A surface that mixes greasy side chains, charged groups and exposed backbone sets a binder a chemical problem: it must cover the hydrocarbon without leaving polar atoms stranded. Here that surface belongs to a bacterial adenylyl-sulfate kinase, and the binder is a nanobody. Nothing has been tested at the bench, so all structures and effects on binding are computed.

Target sequence: MNVKSTNISWHRALVDREMREKLLGQNGILIWFTGLSGSGKSTIASELEMRLYNMGRLTYLLDGDNVRHGLNSNLGFTKEDRIENIRRTAEVCKLFVDSGIITISTFISPFKDDRDKVRKLLGKDFVEVYVDCPLEVCESRDPKGIYKKARNGEIKDFTGVDSPYEVPDNPEIVVSTNLDTVQQCVNKILDFLSCKVQE

Starting nanobody: EVQLVESGGGLVQAGGSLGLSCSASGLISPDAAMGWYRQAPGKQREFVARISSVLVPLYADTVKGRFTISRDNAKNTVYLQMNSLKPEDTAVYYCSSRKGVLNDYWGQGTLVTVSS

Computed backbone of the complex, before any changes:
Amino acid sequence: MNVKSTNISWHRALVDREMREKLLGQNGILIWFTGLSGSGKSTIASELEMRLYNMGRLTYLLDGDNVRHGLNSNLGFTKEDRIENIRRTAEVCKLFVDSGIITISTFISPFKDDRDKVRKLLGKDFVEVYVDCPLEVCESRDPKGIYKKARNGEIKDFTGVDSPYEVPDNPEIVVSTNLDTVQQCVNKILDFLSCKVQE
Amino acid sequence: EVQLVESGGGLVQAGGSLGLSCSASGLISPDAAMGWYRQAPGKQREFVARISSVLVPLYADTVKGRFTISRDNAKNTVYLQMNSLKPEDTAVYYCSSRKGVLNDYWGQGTLVTVSS
Repeated sequence: MNVKSTNISWHRALVDREMREKLLGQNGILIWFTGLSGSGKSTIASELEMRLYNMGRLTYLLDGDNVRHGLNSNLGFTKEDRIENIRRTAEVCKLFVDSGIITISTFISPFKDDRDKVRKLLGKDFVEVYVDCPLEVCESRDPKGIYKKARNGEIKDFTGVDSPYEVPDNPEIVVSTNLDTVQQCVNKILDFLSCKVQE
Repeated sequence: EVQLVESGGGLVQAGGSLGLSCSASGLISPDAAMGWYRQAPGKQREFVARISSVLVPLYADTVKGRFTISRDNAKNTVYLQMNSLKPEDTAVYYCSSRKGVLNDYWGQGTLVTVSS
């Protein structure tokens, strides 16, 4: 049983996704960024959002740290809380996509099982972007000093240090921030989106 | 085959006005948004305006208040009225019709030159 509450039923509204997309003049999709801390996820996502805005598209960016200041403020960093963080955020993303919004998500999301659940929930609307940057490059950049804290033991279960990152098997897009510029990475994502047709 | 044909481009003095039109032919979804983009020499193509099939318009900040988009669904035609033109508005203007998320049908473009 996936639903805790009892005596609830699903109601179908008169205004559906197709009507909302018609009104907006755009189609919703989820662009889910995954990768190590310091890999450039937020930088690429922010530039992508600006490019889409300049193309007249309505977007919303859900940042992993930002959601913990509100929506997920009751969640810590236990395994259970990290799983719930992804699950809850994916449900919010689904609502935004159903509203016709181009939704962008920047989460480390290190475990394949968690990302696969998001993929299952969003189906054809899920675009996984793996931000490929070697650990040693991410660590050398360390703009927040967080790898240093993880290495000296101030932070436990840090992804890439003492907790694993599971590279996606079949992401729709791979961008390499140690090899390519921000603009080149964003162009690769836009090229993919330009080939995606409405069903 | 879907074709978008722009017309109305030309040379106009700064402060002047110009109207563009775009006729769509072929099998175009009646629900597709239609719009205008422009590309100045050496620059990326940029969004100008879009109008939904239910006539809700959206404008780029740079043209808001000066340009007006409209459409005639019966004729599959979209219009762009450009007022208070500036030299910075000089570009090739492309008509678009939505096909997918970013996958649009495009016209051949019409040149607008705004002289000082």

Numbering runs sequentially along each chain, without an antibody scheme. At the outset, the nanobody's CDR1 and CDR2 face the target's Lys22 to Gly25, its framework meets Met55 and Gly56, and CDR3 reaches Ile29, Arg57 and Leu193. Each trial mutates the parent, the best design so far. Mutated positions are always the binder's, and their contact partners the target's.

Trial 1 changes arginine 98 to tryptophan and glycine 100 to arginine, both in CDR3. Arg98 lies against Gly25 and Gln26, hydrogen-bonding to the Gly25 backbone, while Gly100 only grazes Asn27 and Lys196 to Gln198. The variant is a better predicted binder and becomes the parent. Trp98 keeps the hydrogen bond and rests on Arg57, and Arg100 meets Val197. The binder's Tyr37 gains a hydrogen bond to Arg57, while its Arg50 loses one to Gly56 but no longer sits near Arg57's like charge. An aromatic ring plausibly suits that arginine, though the mutations share the credit.

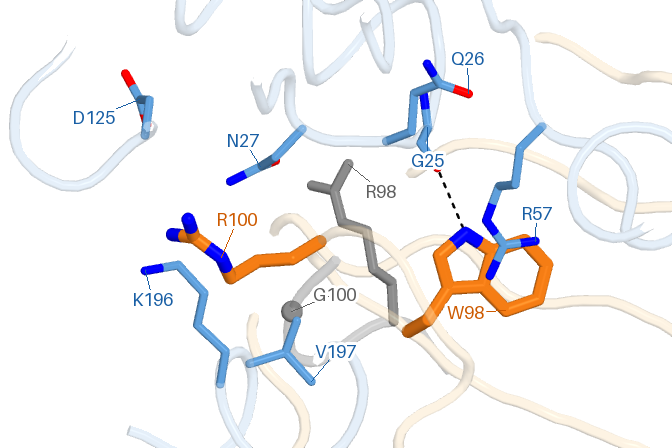
Trp98 and Arg100 near the target's Gly25, Arg57 and Val197, with old side chains gray, new ones orange and target residues blue. The close-ups each come from a single predicted structure, whose polar contacts are dashed; only those that persist from model to model count as bonds in the text.

Trial 2 takes arginine 50 to tyrosine in CDR2 and arginine 100 to methionine. The former bonds to the Leu24 backbone, and the latter touches Val197. The pair is predicted to impair binding. Tyr50 retains the bond and leans on Leu24, while Met100 adds a backbone pairing with Asn27, so the contacts do not explain the decline.

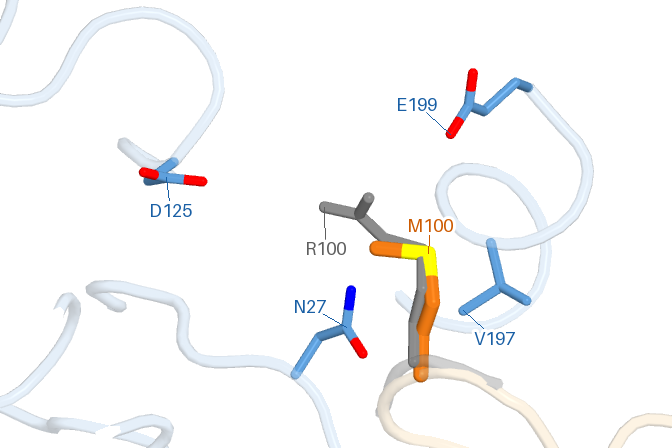
Arginine 100 to methionine, beside the target's Asn27 and Val197.

Trial 3 changes leucine 102 to phenylalanine and aspartate 104 to glutamate in CDR3. Leu102 nestles among Met55, Leu190, Leu193 and Ser194, whereas Asp104 just brushes Val197. This variant underperforms in silico. Phe102 extends to Leu52, and Glu104 remains peripheral. The rigid ring may fit the hydrophobic patch less comfortably, despite reaching more of it.

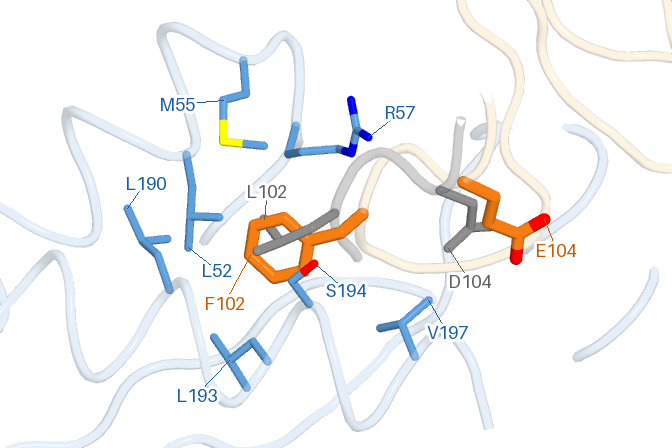
Phe102 and Glu104 with the target's Leu52, Met55, Leu193 and Val197.

Trial 4 pairs serine 52 to phenylalanine with aspartate 104 to proline. Ser52, in CDR2, hydrogen-bonds to the Lys22 backbone, and Asp104 has only its faint contact with Val197. The predicted effect is strongly negative, and no reliable binding geometry emerges. Phenylalanine replaces a small hydroxyl donor with bulk, and proline constrains the loop; either could be responsible.

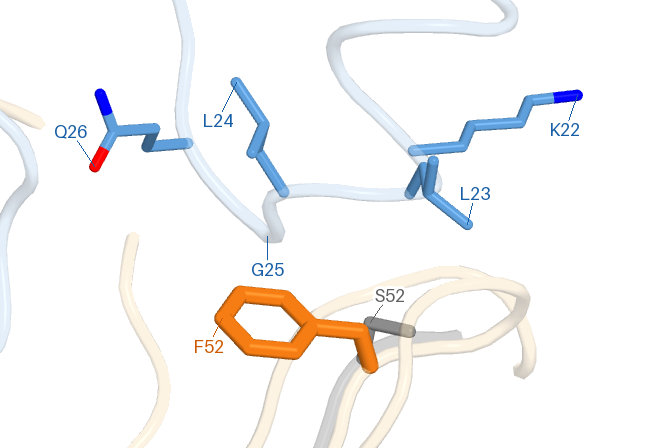
Serine 52 to phenylalanine, overlaid on the parent's pose near the target's Lys22 to Gln26.

In trial 5, the CDR3 mutations are valine 101 to isoleucine and asparagine 103 to lysine. Val101 contacts Ile29 and the target's Ile102, and its backbone bonds to Arg57, which is also Asn103's hydrogen-bond partner. The result is a far poorer predicted binder whose placement is uncertain. Lysine would put a positive charge beside Arg57, a plausible source of repulsion.

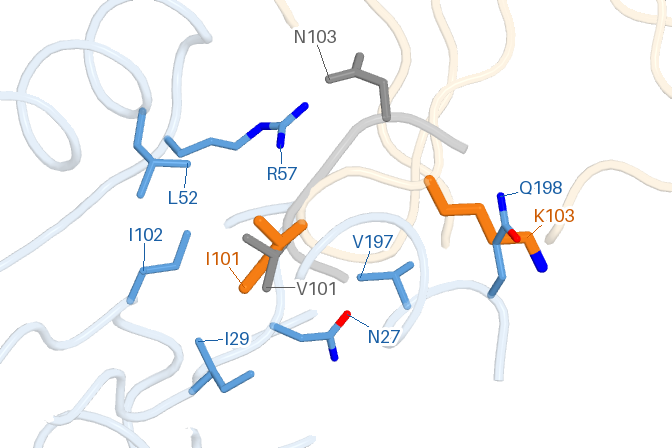
Ile101 and Lys103 near the target's Ile29, Arg57 and Ile102.

Trial 6 changes alanine 33 to asparagine in CDR1 and aspartate 104 to arginine. Ala33 sits against Gly25, and Asp104 still skims Val197. The mutations are expected to enhance affinity, and this becomes the parent. Asn33 adds a hydrogen bond to the Gly25 backbone, which lacks a side chain to shield it. Arg104 scarcely reaches Gln198, but the binder's Arg100 now touches that residue and the Leu102 backbone bonds to it. The new amide is an attractive explanation, although it is not tested alone.

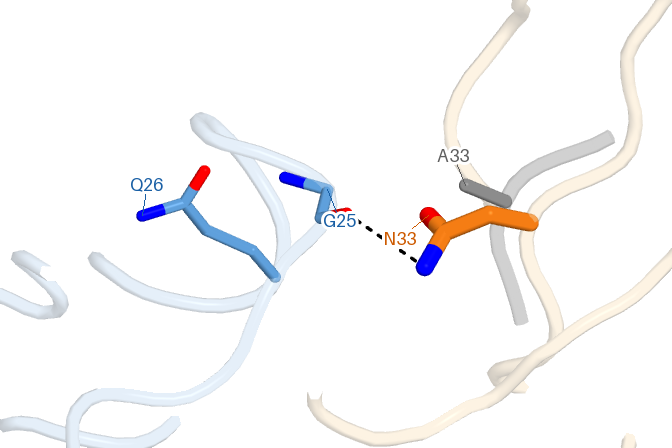
Alanine 33 to asparagine, beside the target's Gly25 and Gln26.

Trial 7 takes arginine 100 to valine and valine 101 to aspartate. Arg100 lies along Asn27, Val197 and Gln198 and bonds to the Glu199 backbone; Val101 meets Arg57 and the target's Ile102. Affinity is expected to fall sharply, and the complex cannot be modelled with confidence. Pressing a carboxylate against a hydrophobic surface is probably costly, and shortening residue 100 may add to the loss.

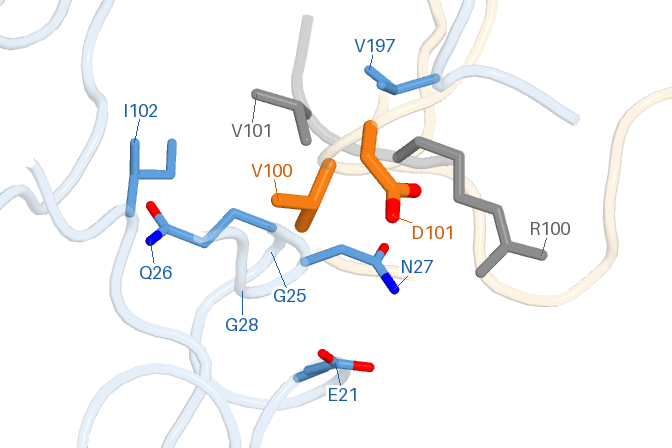
Val100 and Asp101 overlaid on the parent's pose, near the target's Asn27, Ile102 and Val197.

Trial 8 changes arginine 50 to phenylalanine and leucine 58 to histidine in CDR2. Arg50 bonds to the Leu24 backbone, while Leu58 hardly reaches Gly56. The variant underperforms badly in silico, with no dependable pose. Phenylalanine cannot donate that hydrogen bond, which may matter, though tyrosine kept it in trial 2 and that variant also lost ground.

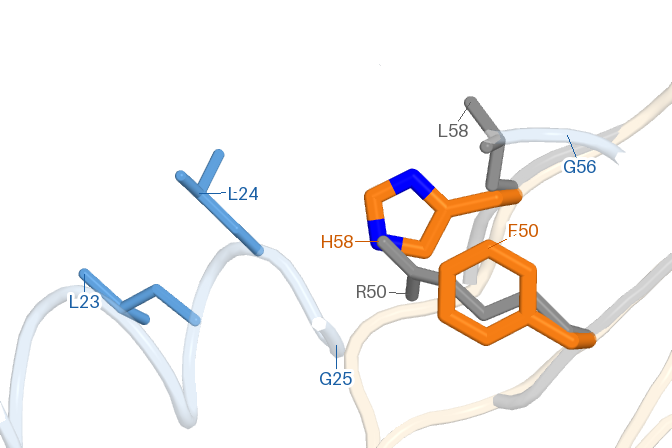
Phe50 and His58 overlaid on the parent's pose, near the target's Leu24 and Gly56.

Trial 9 combines valine 101 to lysine with leucine 102 to glutamine. Val101 touches the target's Ile102, and Leu102 covers Met55, Leu190, Leu193 and Ser194. These changes are predicted to impair binding severely, leaving the nanobody without a convincing position. Both side chains would give up hydration for few polar partners, the likely penalty.

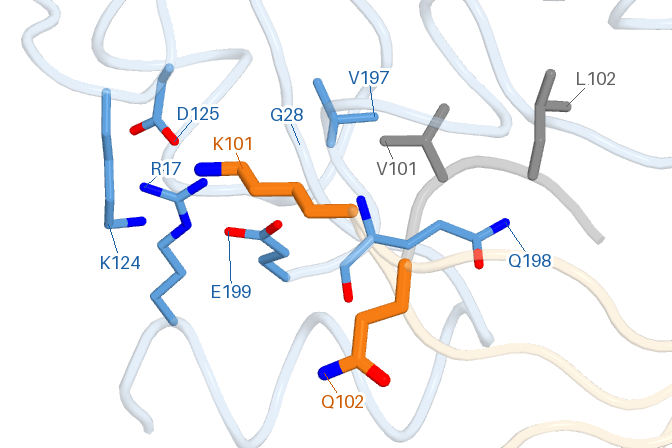
Lys101 and Gln102 overlaid on the parent's pose, with the target's Gly28, Val197 and Gln198.

Trial 10 changes tryptophan 98 to proline and arginine 104 to tyrosine. Trp98 bridges Gly25 and Arg57, and Arg104 grazes Gln198. The predicted effect is steeply negative, and the docking is unresolved. Proline offers neither a broad ring nor a hydrogen-bond donor, and may distort CDR3.

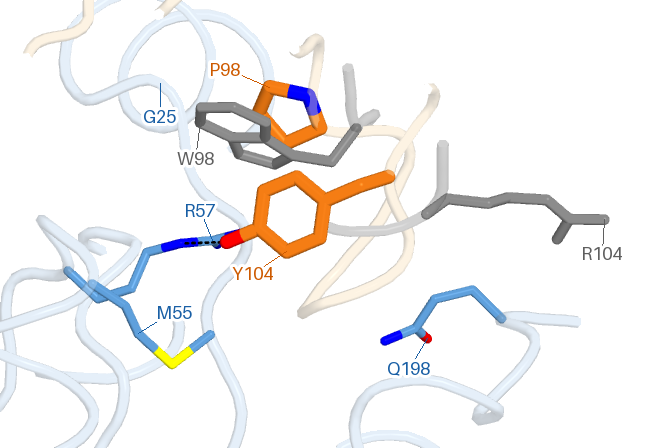
Pro98 and Tyr104 with the target's Gly25, Arg57 and Gln198.

Trial 11 takes arginine 100 to glutamate and leucine 102 to isoleucine. Arg100 runs along Asn27 and Val197 to Glu199, while Leu102 occupies the patch around Met55. Predicted binding is about unchanged, so the parent stays. The binder's Ile102 covers the same patch without the backbone bond to Gln198, and Glu100 shifts to Ser194, Lys196 and Val197. The binder's Lys99 gains a backbone bond to Asn27, while Trp98 loses its bond to Gly25. Position 100 apparently accommodates either charge.

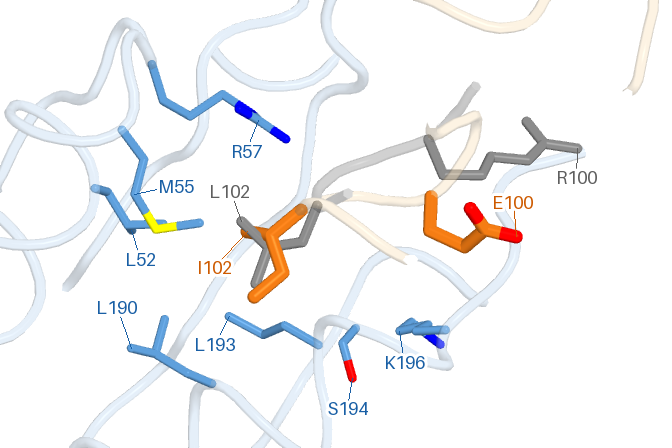
Glu100 and Ile102 with the target's Met55, Leu193, Ser194 and Lys196.

Trial 12 tries valine 101 to isoleucine with arginine 104 to tyrosine. Val101 contacts Arg57 and the target's Ile102, and Arg104 sits at the fringe by Gln198. The variant performs on a par with the parent in silico and is not kept. Ile101 preserves the backbone bond to Arg57 and meets Asn27, Ile29 and Leu193, while Tyr104 rests on Gln198. Tolerance of both points toward Lys103 and Pro98 as the liabilities in trials 5 and 10.

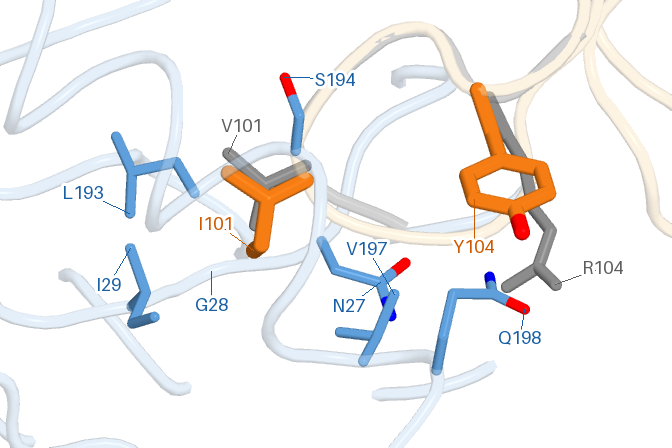
Ile101 and Tyr104 near the target's Asn27, Ile29, Leu193 and Gln198.

Trial 13 changes aspartate 31 to threonine in CDR1 and tryptophan 98 to phenylalanine. Asp31 forms a salt bridge with Lys22, though close to the like charge of Glu18; Trp98 engages Gly25 and Arg57. This is a much poorer predicted binder, with no trustworthy pose. Losing the salt bridge, the larger ring with its NH, or both could account for it.

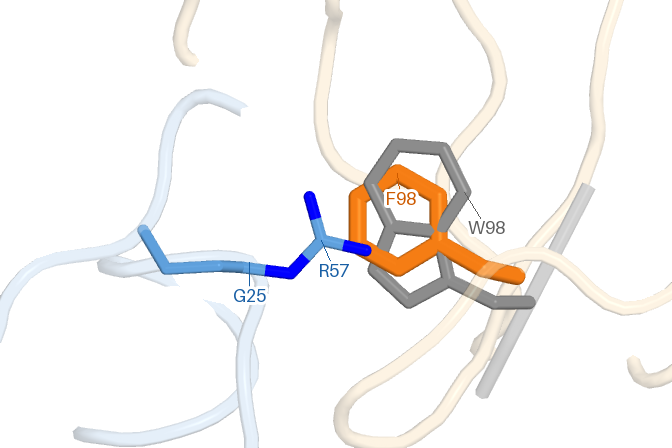
Tryptophan 98 to phenylalanine, with the target's Gly25 and Arg57.

Trial 14 pairs valine 101 to aspartate with leucine 102 to phenylalanine. The old side chains touch the target's Ile102 and the Met55 patch, respectively. A large reduction in affinity is expected, and the binding mode is undefined. Phenylalanine accompanied a milder decline in trial 3, so suspicion falls mainly on aspartate, as in trial 7.

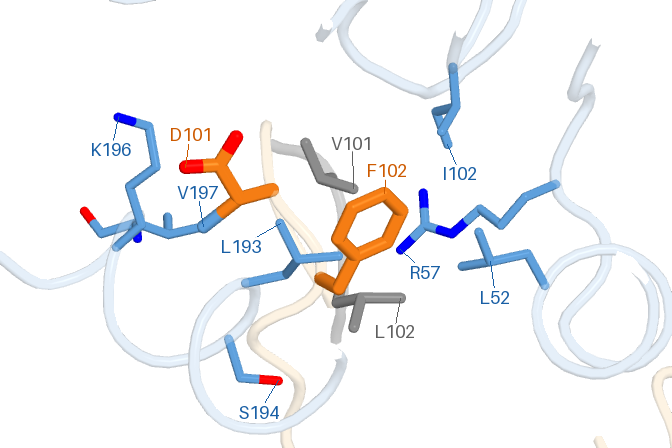
Asp101 and Phe102 near the target's Leu52, Arg57, Ile102 and Leu193.

Trial 15 changes tryptophan 98 to glutamate and arginine 104 to asparagine. Trp98 bonds to Gly25 and lies on Arg57, while Arg104 skims Gln198. The predicted effect is heavily negative. Glu98 does form a salt bridge with Arg57, and Asn104 bonds to the Ser194 backbone. However, the binder's Tyr37 loses its bond to Arg57, and its Arg50 trades Leu24 for Gly25 and Gly56, returning near Arg57's charge. The ion pair seemingly cannot replace the arrangement around the indole.

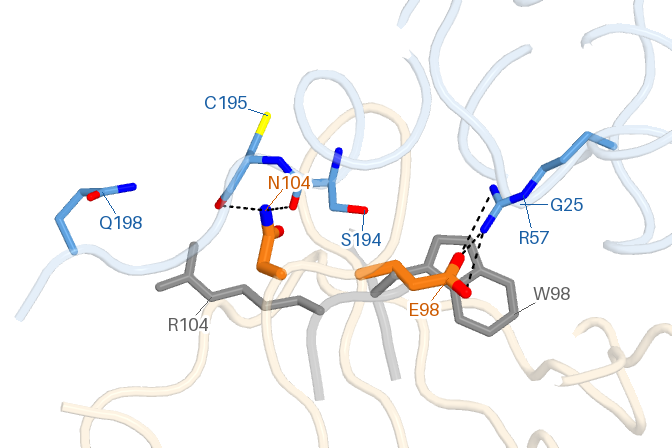
Glu98 and Asn104 with the target's Gly25, Arg57 and Ser194.

Trial 16 takes leucine 102 to isoleucine and arginine 104 to aspartate. Leu102 covers the Met55 patch and bonds through its backbone to Gln198, which Arg104 merely brushes. The pair is predicted to improve binding and is carried forward. The binder's Ile102 keeps the patch but drops the Gln198 bond, Asp104 touches Cys195 and bonds to its backbone, and Arg100 pairs backbones with Asn27. Isoleucine brought no net gain in trial 11, and aspartate was peripheral in an earlier parent, so the benefit may depend on their combination.

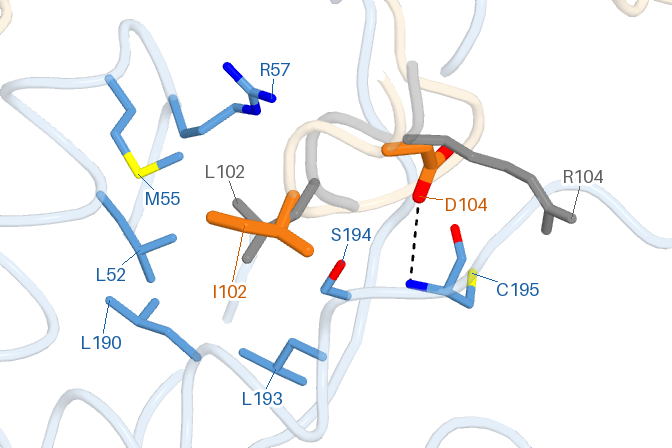
Ile102 and Asp104 with the target's Met55, Leu190, Leu193 and Cys195.

The trial 16 design is the best overall: EVQLVESGGGLVQAGGSLGLSCSASGLISPDANMGWYRQAPGKQREFVARISSVLVPLYADTVKGRFTISRDNAKNTVYLQMNSLKPEDTAVYYCSSWKRVINDYWGQGTLVTVSS

It differs from the start by alanine 33 to asparagine, arginine 98 to tryptophan, glycine 100 to arginine and leucine 102 to isoleucine. It is a far better predicted binder, although its modelled interface is only moderately confident.

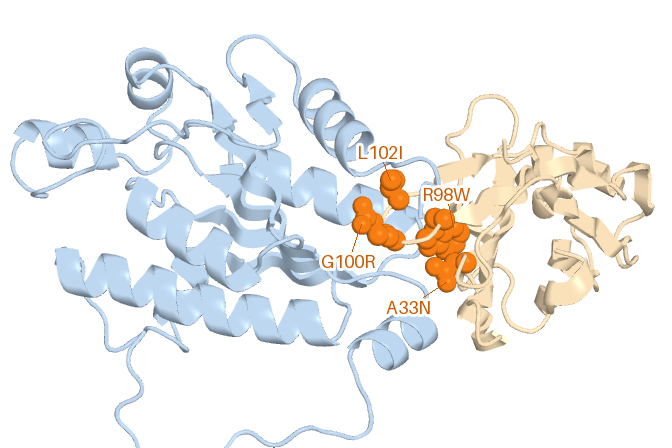
The final complex, target pale blue and binder pale orange, with side chains that differ from the start as orange spheres.

Against this target, the predictions favor branched aliphatic side chains at binder positions 101 and 102, facing the target's Ile29 and Ile102 and its Met55, Leu190 and Leu193. They favor tryptophan at 98 against Arg57, with the binder's Tyr37 and Asn103 as neutral hydrogen-bond partners for that arginine. The exposed backbone from Lys22 to Gly25 suits donors such as the binder's Ser52, Arg50 and Asn33, while Asp31 pairs with the target's Lys22. Positions 100 and 104 appear more permissive, accepting either charge in the right context. With the caution that every mutation was tried in a pair, the predictions argue against charge at 101, glutamine or phenylalanine at 102, lysine at 103, aromatic rings at 50 or 52, proline at 98 or 104, and shrinking Trp98, even to gain a salt bridge.